Researcher: The target is the lactose/cellobiose-specific IIB subunit of a phosphotransferase system from Clostridia.

Target sequence: MRSNGKRVVLVACGTGIATSTVVAERVKKIIEENAINADVVQCKMSEVASRENEADLLVTTSILPKTYKIPVVNAMGYLTGMGVEKLDQQILDYLTLKNSEVKKSNG

Starting nanobody, numbered sequentially like the target: QVQLVETGGGLVQAGGSLRLSCAASGRTFNIDAIAWFRQAPGTEREFVALILGFRMIDYADSVKGRFVISRDNDKNMAYLQMNSLKSEDTAIYYCGAVRRTGTLRFRSEESYEYWGQGTQVTVSS

Backbone model:
């Protein structure tokens, strides 16, 4: 979160352009519906390492053979239809740190 | 298996500064968030600051503008620079860490898997 405080979300999925677009549109919807100051940037998985310094979160459906320096969310659930609400909440939690609420005092 | 060790605590006069360090060792890969919490006698552990990844940072209102959290991934270190210290900042300070897991409440102590044993900060008038 630099400059005007805008967060950057990278969306990268294997070789499937349609897959990446589906995930990117879902993330954009979360951003819009929650008035989050963030941008979505689609890129190739091969470009993630070079873009990490400018990004805050990676959302991907690919199996990752290496560790990235930014947090990573596996978004396969958007493609399978399983656990969609949990995925939405995870992305929201990552993007809205100071706006998260504590529902329980124990876990 | 991650071990966290806090250092840098001590006695300081009001208005002074201290820098806390949190050294992580063991299986430190994929630590998503590191946070500082504090606890004064007779109180619950209170959120102070967190860093998610390298740049997503949040502070408790009571320390905003005075404390700065940072992280050095190459050294497996996190830091809390505490400036303009007040007597109300007197507490044991703990660093906590969590790997990538499902939904997280980052300001809640229950979200953190690993904890250090703490370092005492005492601010005298």
């Amino acid at each position: 979160m630099r400059s005007n405080g805008k967060r950057v979300v990278l969306v990268a999925c294997g070789t499937g352009i349609a897959t990446s677009t589906v995930v990117a549109e879902r993330v954009k919807k979360i951003i819009e519906e929650n008035a989050i100051n963030a941008d979505v940037v689609q890129c190739k998985m091969s470009e993630v390492a070079s873009r990490e310094n400018e990004a805050d979160l990676l959302v991907t459906t690919s199996i990752l053979p290496k560790t990235y320096k930014i947090p990573v969310v596996n978004a396969m659930g958007y493609l399978t239809g399983m656990g969609v609400e949990k995925l939405d909440q995870q992305i929201l939690d990552y993007l809205t740190l100071k706006n998260s609420e504590v529902k329980k005092s124990n876990g | 298996q991650v071990q966290l060790v806090e250092t840098g605590g001590g006695l300081v006069q009001a208005g002074g500064s201290l820098r806390l360090s949190c050294a992580a060792s063991g299986r430190t890969f994929n630590i998503d968030a590191i946070a500082w919490f504090r606890q004064a006698p007779g109180t619950e552990r209170e959120f102070v600051a967190l860093i998610l990844g390298f740049r997503m940072i949040d502070y408790a209102d009571s320390v905003k503008g005075r404390f700065v959290i940072s992280r050095d991934n190459d050294k497996n270190m996190a830091y809390l620079q505490m400036n303009s210290l007040k007597s109300e900042d007197t507490a044991i300070y703990y660093c906590g860490a969590v790997r990538r897991t499902g939904t997280l409440r980052f300001r809640s102590e229950e979200s953190y898997e690993y904890w250090g044993q703490g370092t005492q900060v005492t601010v005298s008038s």

Modeller: Every structure and binding effect here is computed, with nothing measured.

Researcher: Could you assess whether D32N/D58N/Y59V makes a better or a worse binder? In CDR1, D32 packs against target P71 and Y94 and hydrogen-bonds to Y94. In CDR2, D58 grazes target L97, and Y59 has no lasting contact.

Modeller: A better binder, by prediction, so it becomes the template. The pose shifts, with N32 keeping the old contacts and adding a hydrogen bond to the target's V72 backbone. N58 rests on target L97, while V59 stays free. An amide can donate a hydrogen bond where a carboxylate cannot, which may help, but the three mutations share the credit.

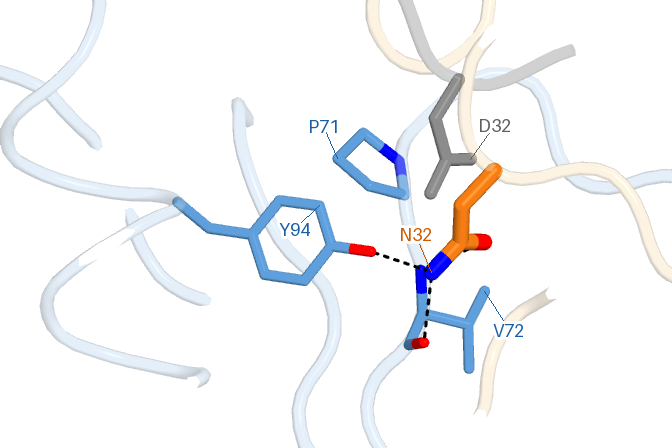
Binder D32N beside target P71, V72 and Y94, with the old side chain gray, the new one orange and target residues blue. These views use one predicted model apiece and draw its polar contacts as dashes; the text follows the consensus of the predictions, so the two can differ.

Researcher: Is R107Y neutral for binding? This CDR3 arginine has no stable contact with the target.

Modeller: No, it's predicted to be detrimental, and the template stays. Y107 reaches target N99, but the binder moves and its N32 stops packing against target Y94. The new contact may not repay that disturbance.

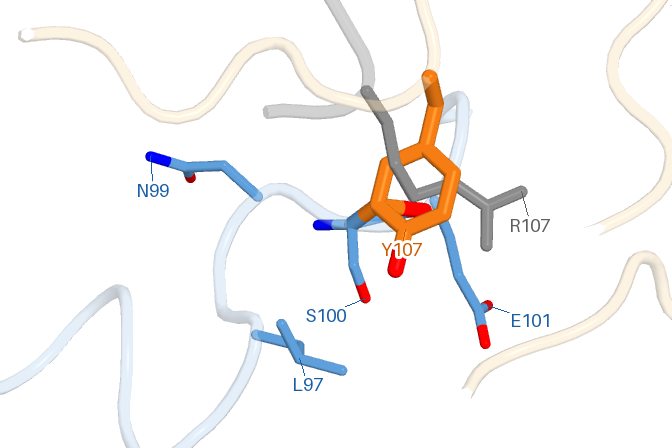
Binder R107Y with target L97, N99, S100 and E101.

Researcher: How does binding shift, if at all, with L50R/R55K/L104I? In CDR2, L50 lies against target L97, and R55 hydrogen-bonds to the backbone of target E52, N53 and A55. CDR3's L104 brushes target Q90 and D93.

Modeller: Predicted binding shifts sharply downward, so the template holds. No reliable pose emerges. Putting a charge against the target's hydrophobic L97 is a plausible cause, though L50R isn't tested alone.

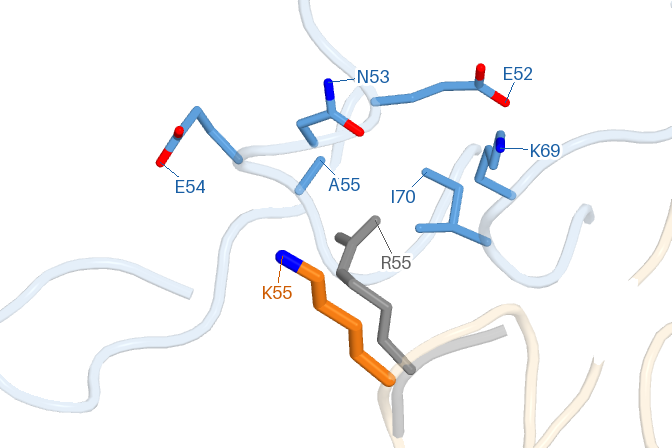
Binder R55K, overlaid on the template's pose, near target E52, N53, E54 and A55.

Researcher: Does F29W/L52A/R100K make a better or a worse binder? CDR1's F29 sits on target P65 and K66, and CDR2's L52 on target P71, Y94 and L97. CDR3's R100 touches target I63 and Y68 and bonds to the K66 backbone.

Modeller: A better one in the model, and it is the new template. W29 keeps both partners, A52 retains target P71 and Y94, and K100 has no steady partner. In the shifted pose, binder N30 bonds to the backbone of target L64 and K66. A broader ring and a smaller residue 52 may let the binder settle differently, but their effects can't be separated.

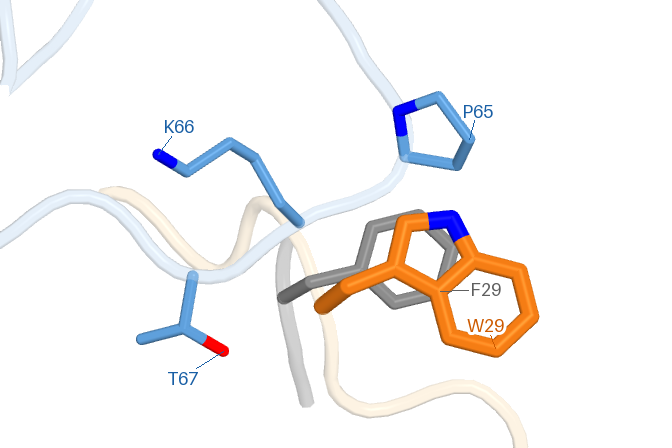
Binder F29W with target P65, K66 and T67.

Researcher: Is W29F/F54I/K100R a neutral change? W29 covers target P65 and K66, and K100 is unengaged. CDR2's F54 touches target T67 and K69, with a backbone-to-backbone hydrogen bond to K69.

Modeller: Yes, about neutral as computed, so the template is unchanged. F29 covers the same pair, I54 keeps its hold on target K69, and R100 touches target I63. The main contacts survive, though gains and losses could be cancelling.

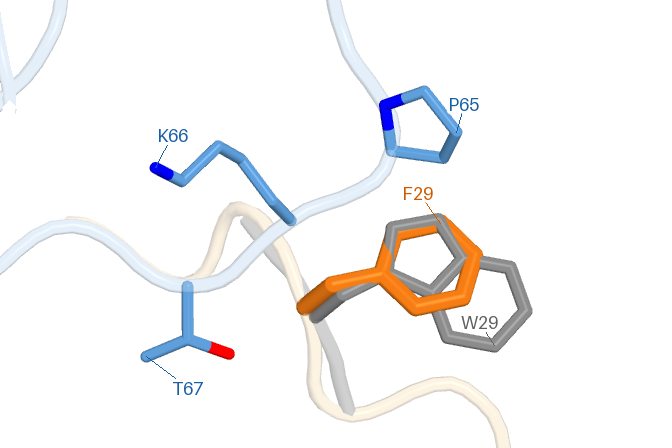
Binder W29F with target P65, K66 and T67.

Researcher: How does binding shift with F54V alone, replacing the ring that lies on target T67 and K69?

Modeller: Upward, the prediction says, and this mutant takes over as template. V54 keeps the packing and backbone bond with target K69. Binder framework residue N73 now touches target T67 and bonds to the Y68 backbone, as it also does in the I54 mutant. Removing the ring probably lets the framework approach.

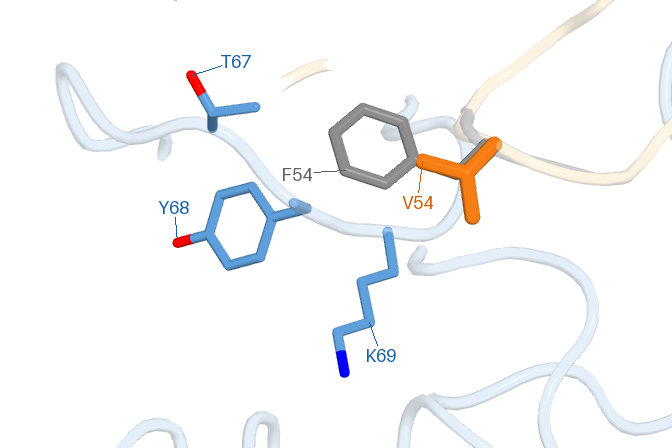
Binder F54V with target T67, Y68 and K69.

Researcher: Would V54L give a better or a worse binder? The valine holds target K69 through both packing and its backbone.

Modeller: A much worse binder, by prediction, so valine stays. L54 touches target I70 instead and loses the K69 bond, while binder N32 lets go of target V72. Phenylalanine and isoleucine both keep the K69 bond, so I suspect leucine's shape more than its size.

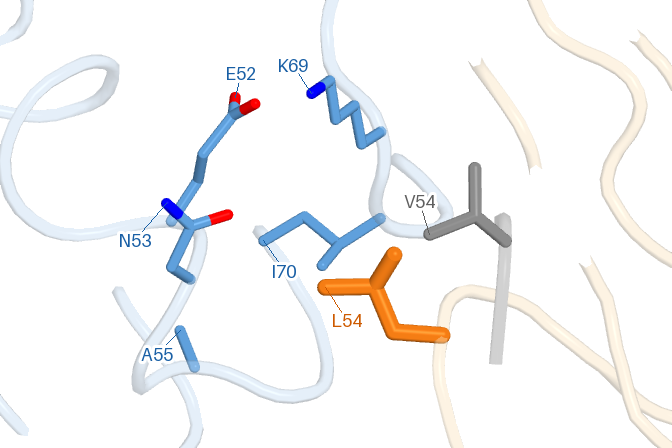
Binder V54L with target E52, N53, K69 and I70.

Researcher: Is G53Y neutral? This CDR2 glycine only skims target K69, I70 and P71.

Modeller: No, it's predicted to be severely detrimental, and G53 is kept. The model finds no convincing complex. Glycine probably allows a close approach that leaves no room for a ring, or a loop conformation that tyrosine resists.

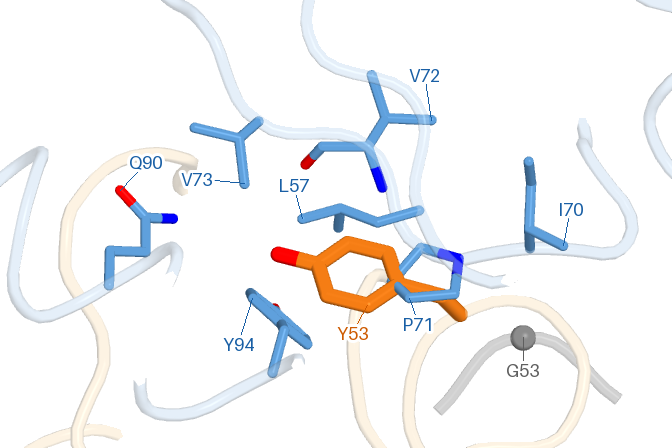
Binder G53Y, overlaid on the template's pose, near target I70, P71, V72 and Y94.

Researcher: How does binding shift with R55K/K100R? R55 bonds to the backbone of target E52, N53 and A55 and also meets target N99, S100 and E101. K100 now bonds to the target's K66 backbone and touches V72.

Modeller: It's expected to shift upward, making this the template. K55 keeps only the bonds to target N53 and A55, but binder I57 pairs its backbone with target S100, and binder N58 bonds to the target's K98 backbone. R100 bonds to the backbone of both target L64 and K66, which suits arginine's several donors, and its own backbone reaches target Q90. Neither mutation is isolated, but lysine at 55 is evidently tolerable, pointing to L50R or L104I in the earlier triple mutant.

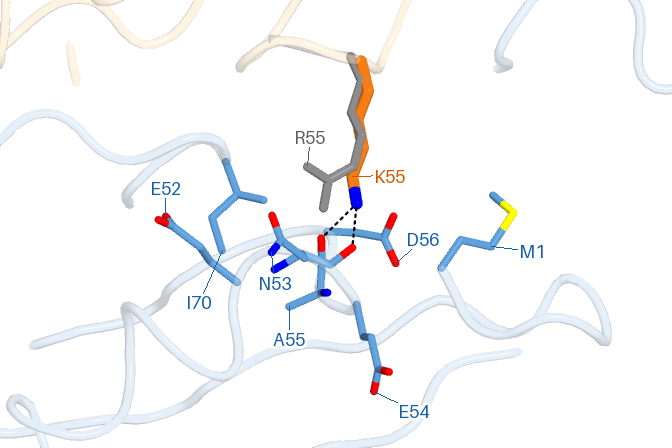
Binder R55K with target E52, N53, A55 and D56.

Researcher: Is W29G/A52L/N58I a better or a worse binder? W29 lies over target P65 and K66, A52 now just grazes target P71, Y94 and L97, and N58 bonds to the target's K98 backbone.

Modeller: Far worse in the prediction, and the template stands. G29 hardly reaches the target. L52 packs against target P71 and Y94, and I58 against L97, but the pose moves and binder I57 loses its bond to target S100. The added hydrophobic contact apparently can't replace the ring and the hydrogen bonds.

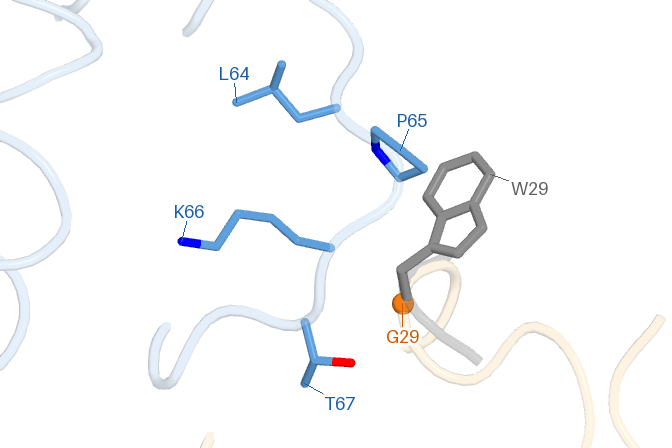
Binder W29G with target L64, P65, K66 and T67.

Researcher: Is N32Y/N58H neutral? N32 nestles against target P71, V72 and Y94, bonding to the last two, and N58 holds the target's K98 backbone.

Modeller: No, the computed effect is strongly detrimental, so both asparagines remain. There is no dependable pose to inspect. Either ring could spoil a hydrogen bond fitted to a short amide.

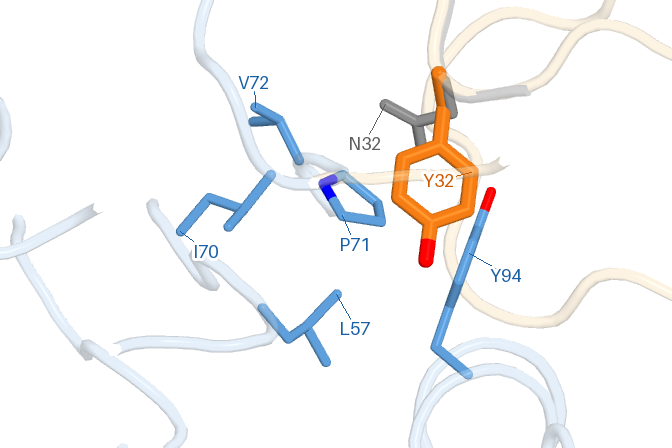
Binder N32Y, overlaid on the template's pose, near target P71, V72 and Y94.

Researcher: How does binding shift with R100L/L104N? R100 bonds to the backbone of target L64 and K66 and touches V72, while L104 now rests on target Y94.

Modeller: Downward in the model, so the template carries on. L100 packs against target I63 and V72 but cannot make side-chain hydrogen bonds, and N104 leaves target Y94 for Q89. The pose shifts, and the binder's bonds to target K98 and S100 disappear. Either mutation could be responsible.

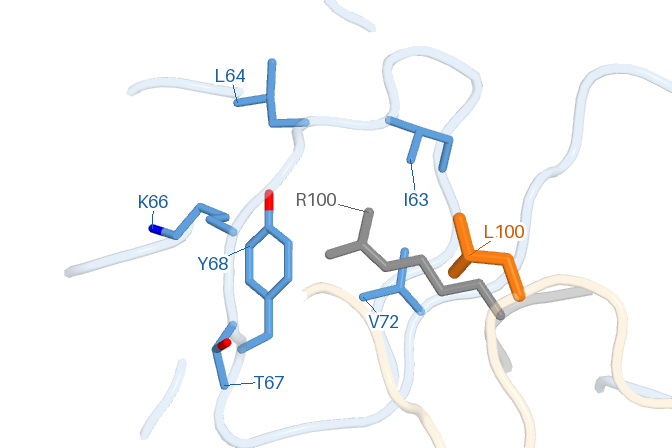
Binder R100L with target I63, L64, K66 and V72.

Researcher: Does N32R alone make a better or a worse binder? It replaces the amide tucked against target P71, V72 and Y94.

Modeller: A far worse one, as predicted, and N32 stays. No credible pose forms. Aspartate and asparagine both fit here, whereas the arginine and tyrosine mutants don't, suggesting a site with room only for a short side chain.

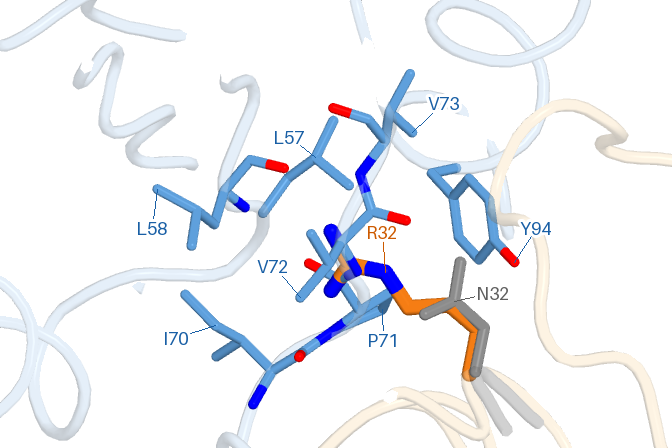
Binder N32R, overlaid on the template's pose, near target I70, P71, V72 and Y94.

Researcher: Is N58Q neutral? It lengthens the amide that bonds to the target's K98 backbone.

Modeller: No, it's expected to be very detrimental, and the template is retained. Q58 loses that bond and only brushes target L97, while neighbouring binder I57 loses its pairing with target S100. One extra methylene seems enough to misalign this stretch.

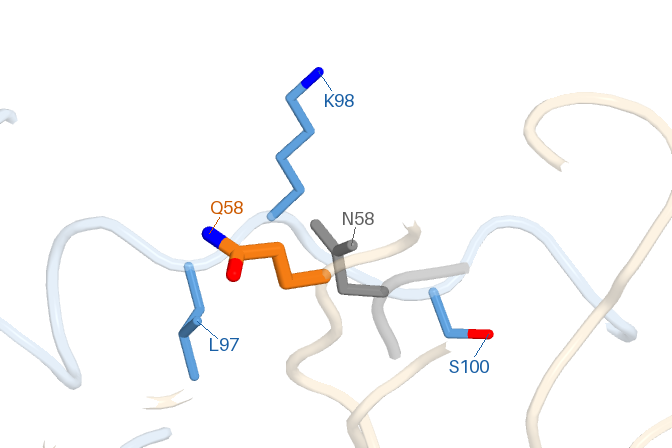
Binder N58Q with target L97, K98 and S100.

Researcher: How does binding shift with I57T? This CDR2 isoleucine touches target E101 and pairs its backbone with target S100.

Modeller: It doesn't shift appreciably in the prediction, so I57 remains. T57 keeps the pairing and adds hydrogen bonds to target N99 and S100, but gives up the E101 packing. The backbone probably matters more here than the side chain.

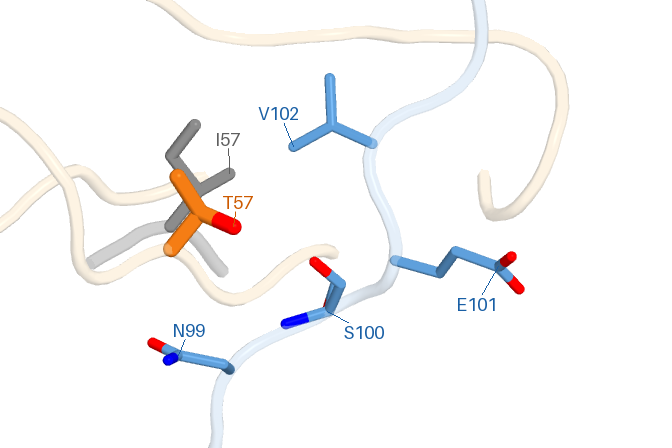
Binder I57T with target N99, S100 and E101.

Researcher: Is V54Y/V59I/R105Y a better or a worse binder? V54 holds target K69, V59's backbone now bonds to target S100, and CDR3's R105 lightly touches target D93.

Modeller: A much worse binder, computationally, leaving the template in place. The model can't settle on a pose. Y54 may crowd the space that valine frees, but phenylalanine is tolerated there earlier, so the cause is unclear.

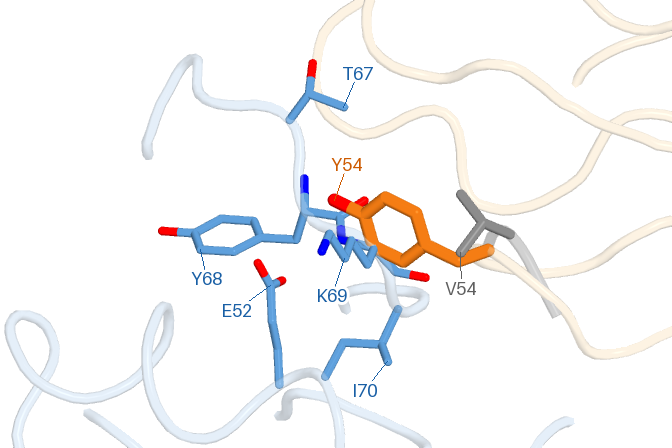
Binder V54Y, overlaid on the template's pose, near target T67, Y68, K69 and I70.

Researcher: Which design is best overall, and what does this target want?

Modeller: The best carries F29W/D32N/L52A/F54V/R55K/D58N/Y59V, with position 100 back to arginine. Its interface is confidently modelled, and it is predicted to bind far better than the start.

Final sequence: QVQLVETGGGLVQAGGSLRLSCAASGRTWNINAIAWFRQAPGTEREFVALIAGVKMINVADSVKGRFVISRDNDKNMAYLQMNSLKSEDTAIYYCGAVRRTGTLRFRSEESYEYWGQGTQVTVSS

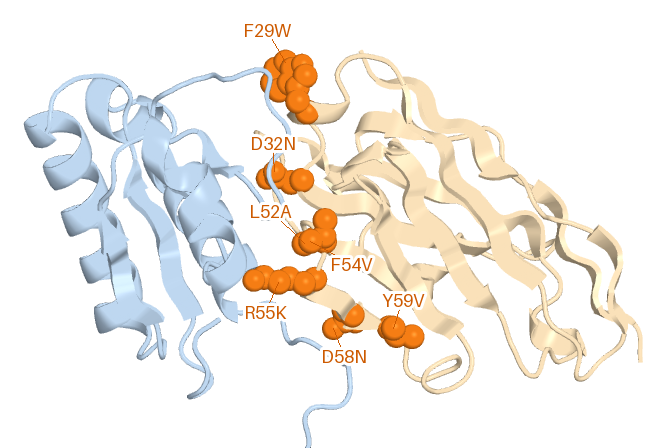
The whole final complex, with the target pale blue, the binder pale orange and side chains that differ from the start as orange spheres.

Modeller: The predictions favor a binder that hydrogen-bonds to the target's exposed backbone. Binder N32 serves target V72 and Y94, N58 serves target K98, K55 serves target N53 and A55, and R100 serves target L64 and K66. The binder's own backbone pairs with target K69 at position 54, where valine does best, and with target S100 at 57, where isoleucine and threonine both work.

Around those bonds, the favored designs put an aromatic residue at 29 on target P65 and K66, and hydrophobic L50, M56, L104 and F106 on the target's Y94 and L97 patch. The clearest things to avoid are tyrosine at binder position 53, leucine at 54 and longer side chains at 32 or 58, with a smaller penalty for tyrosine at 107. Charge at 50 and glycine at 29 are also suspect, though each appears only alongside other mutations.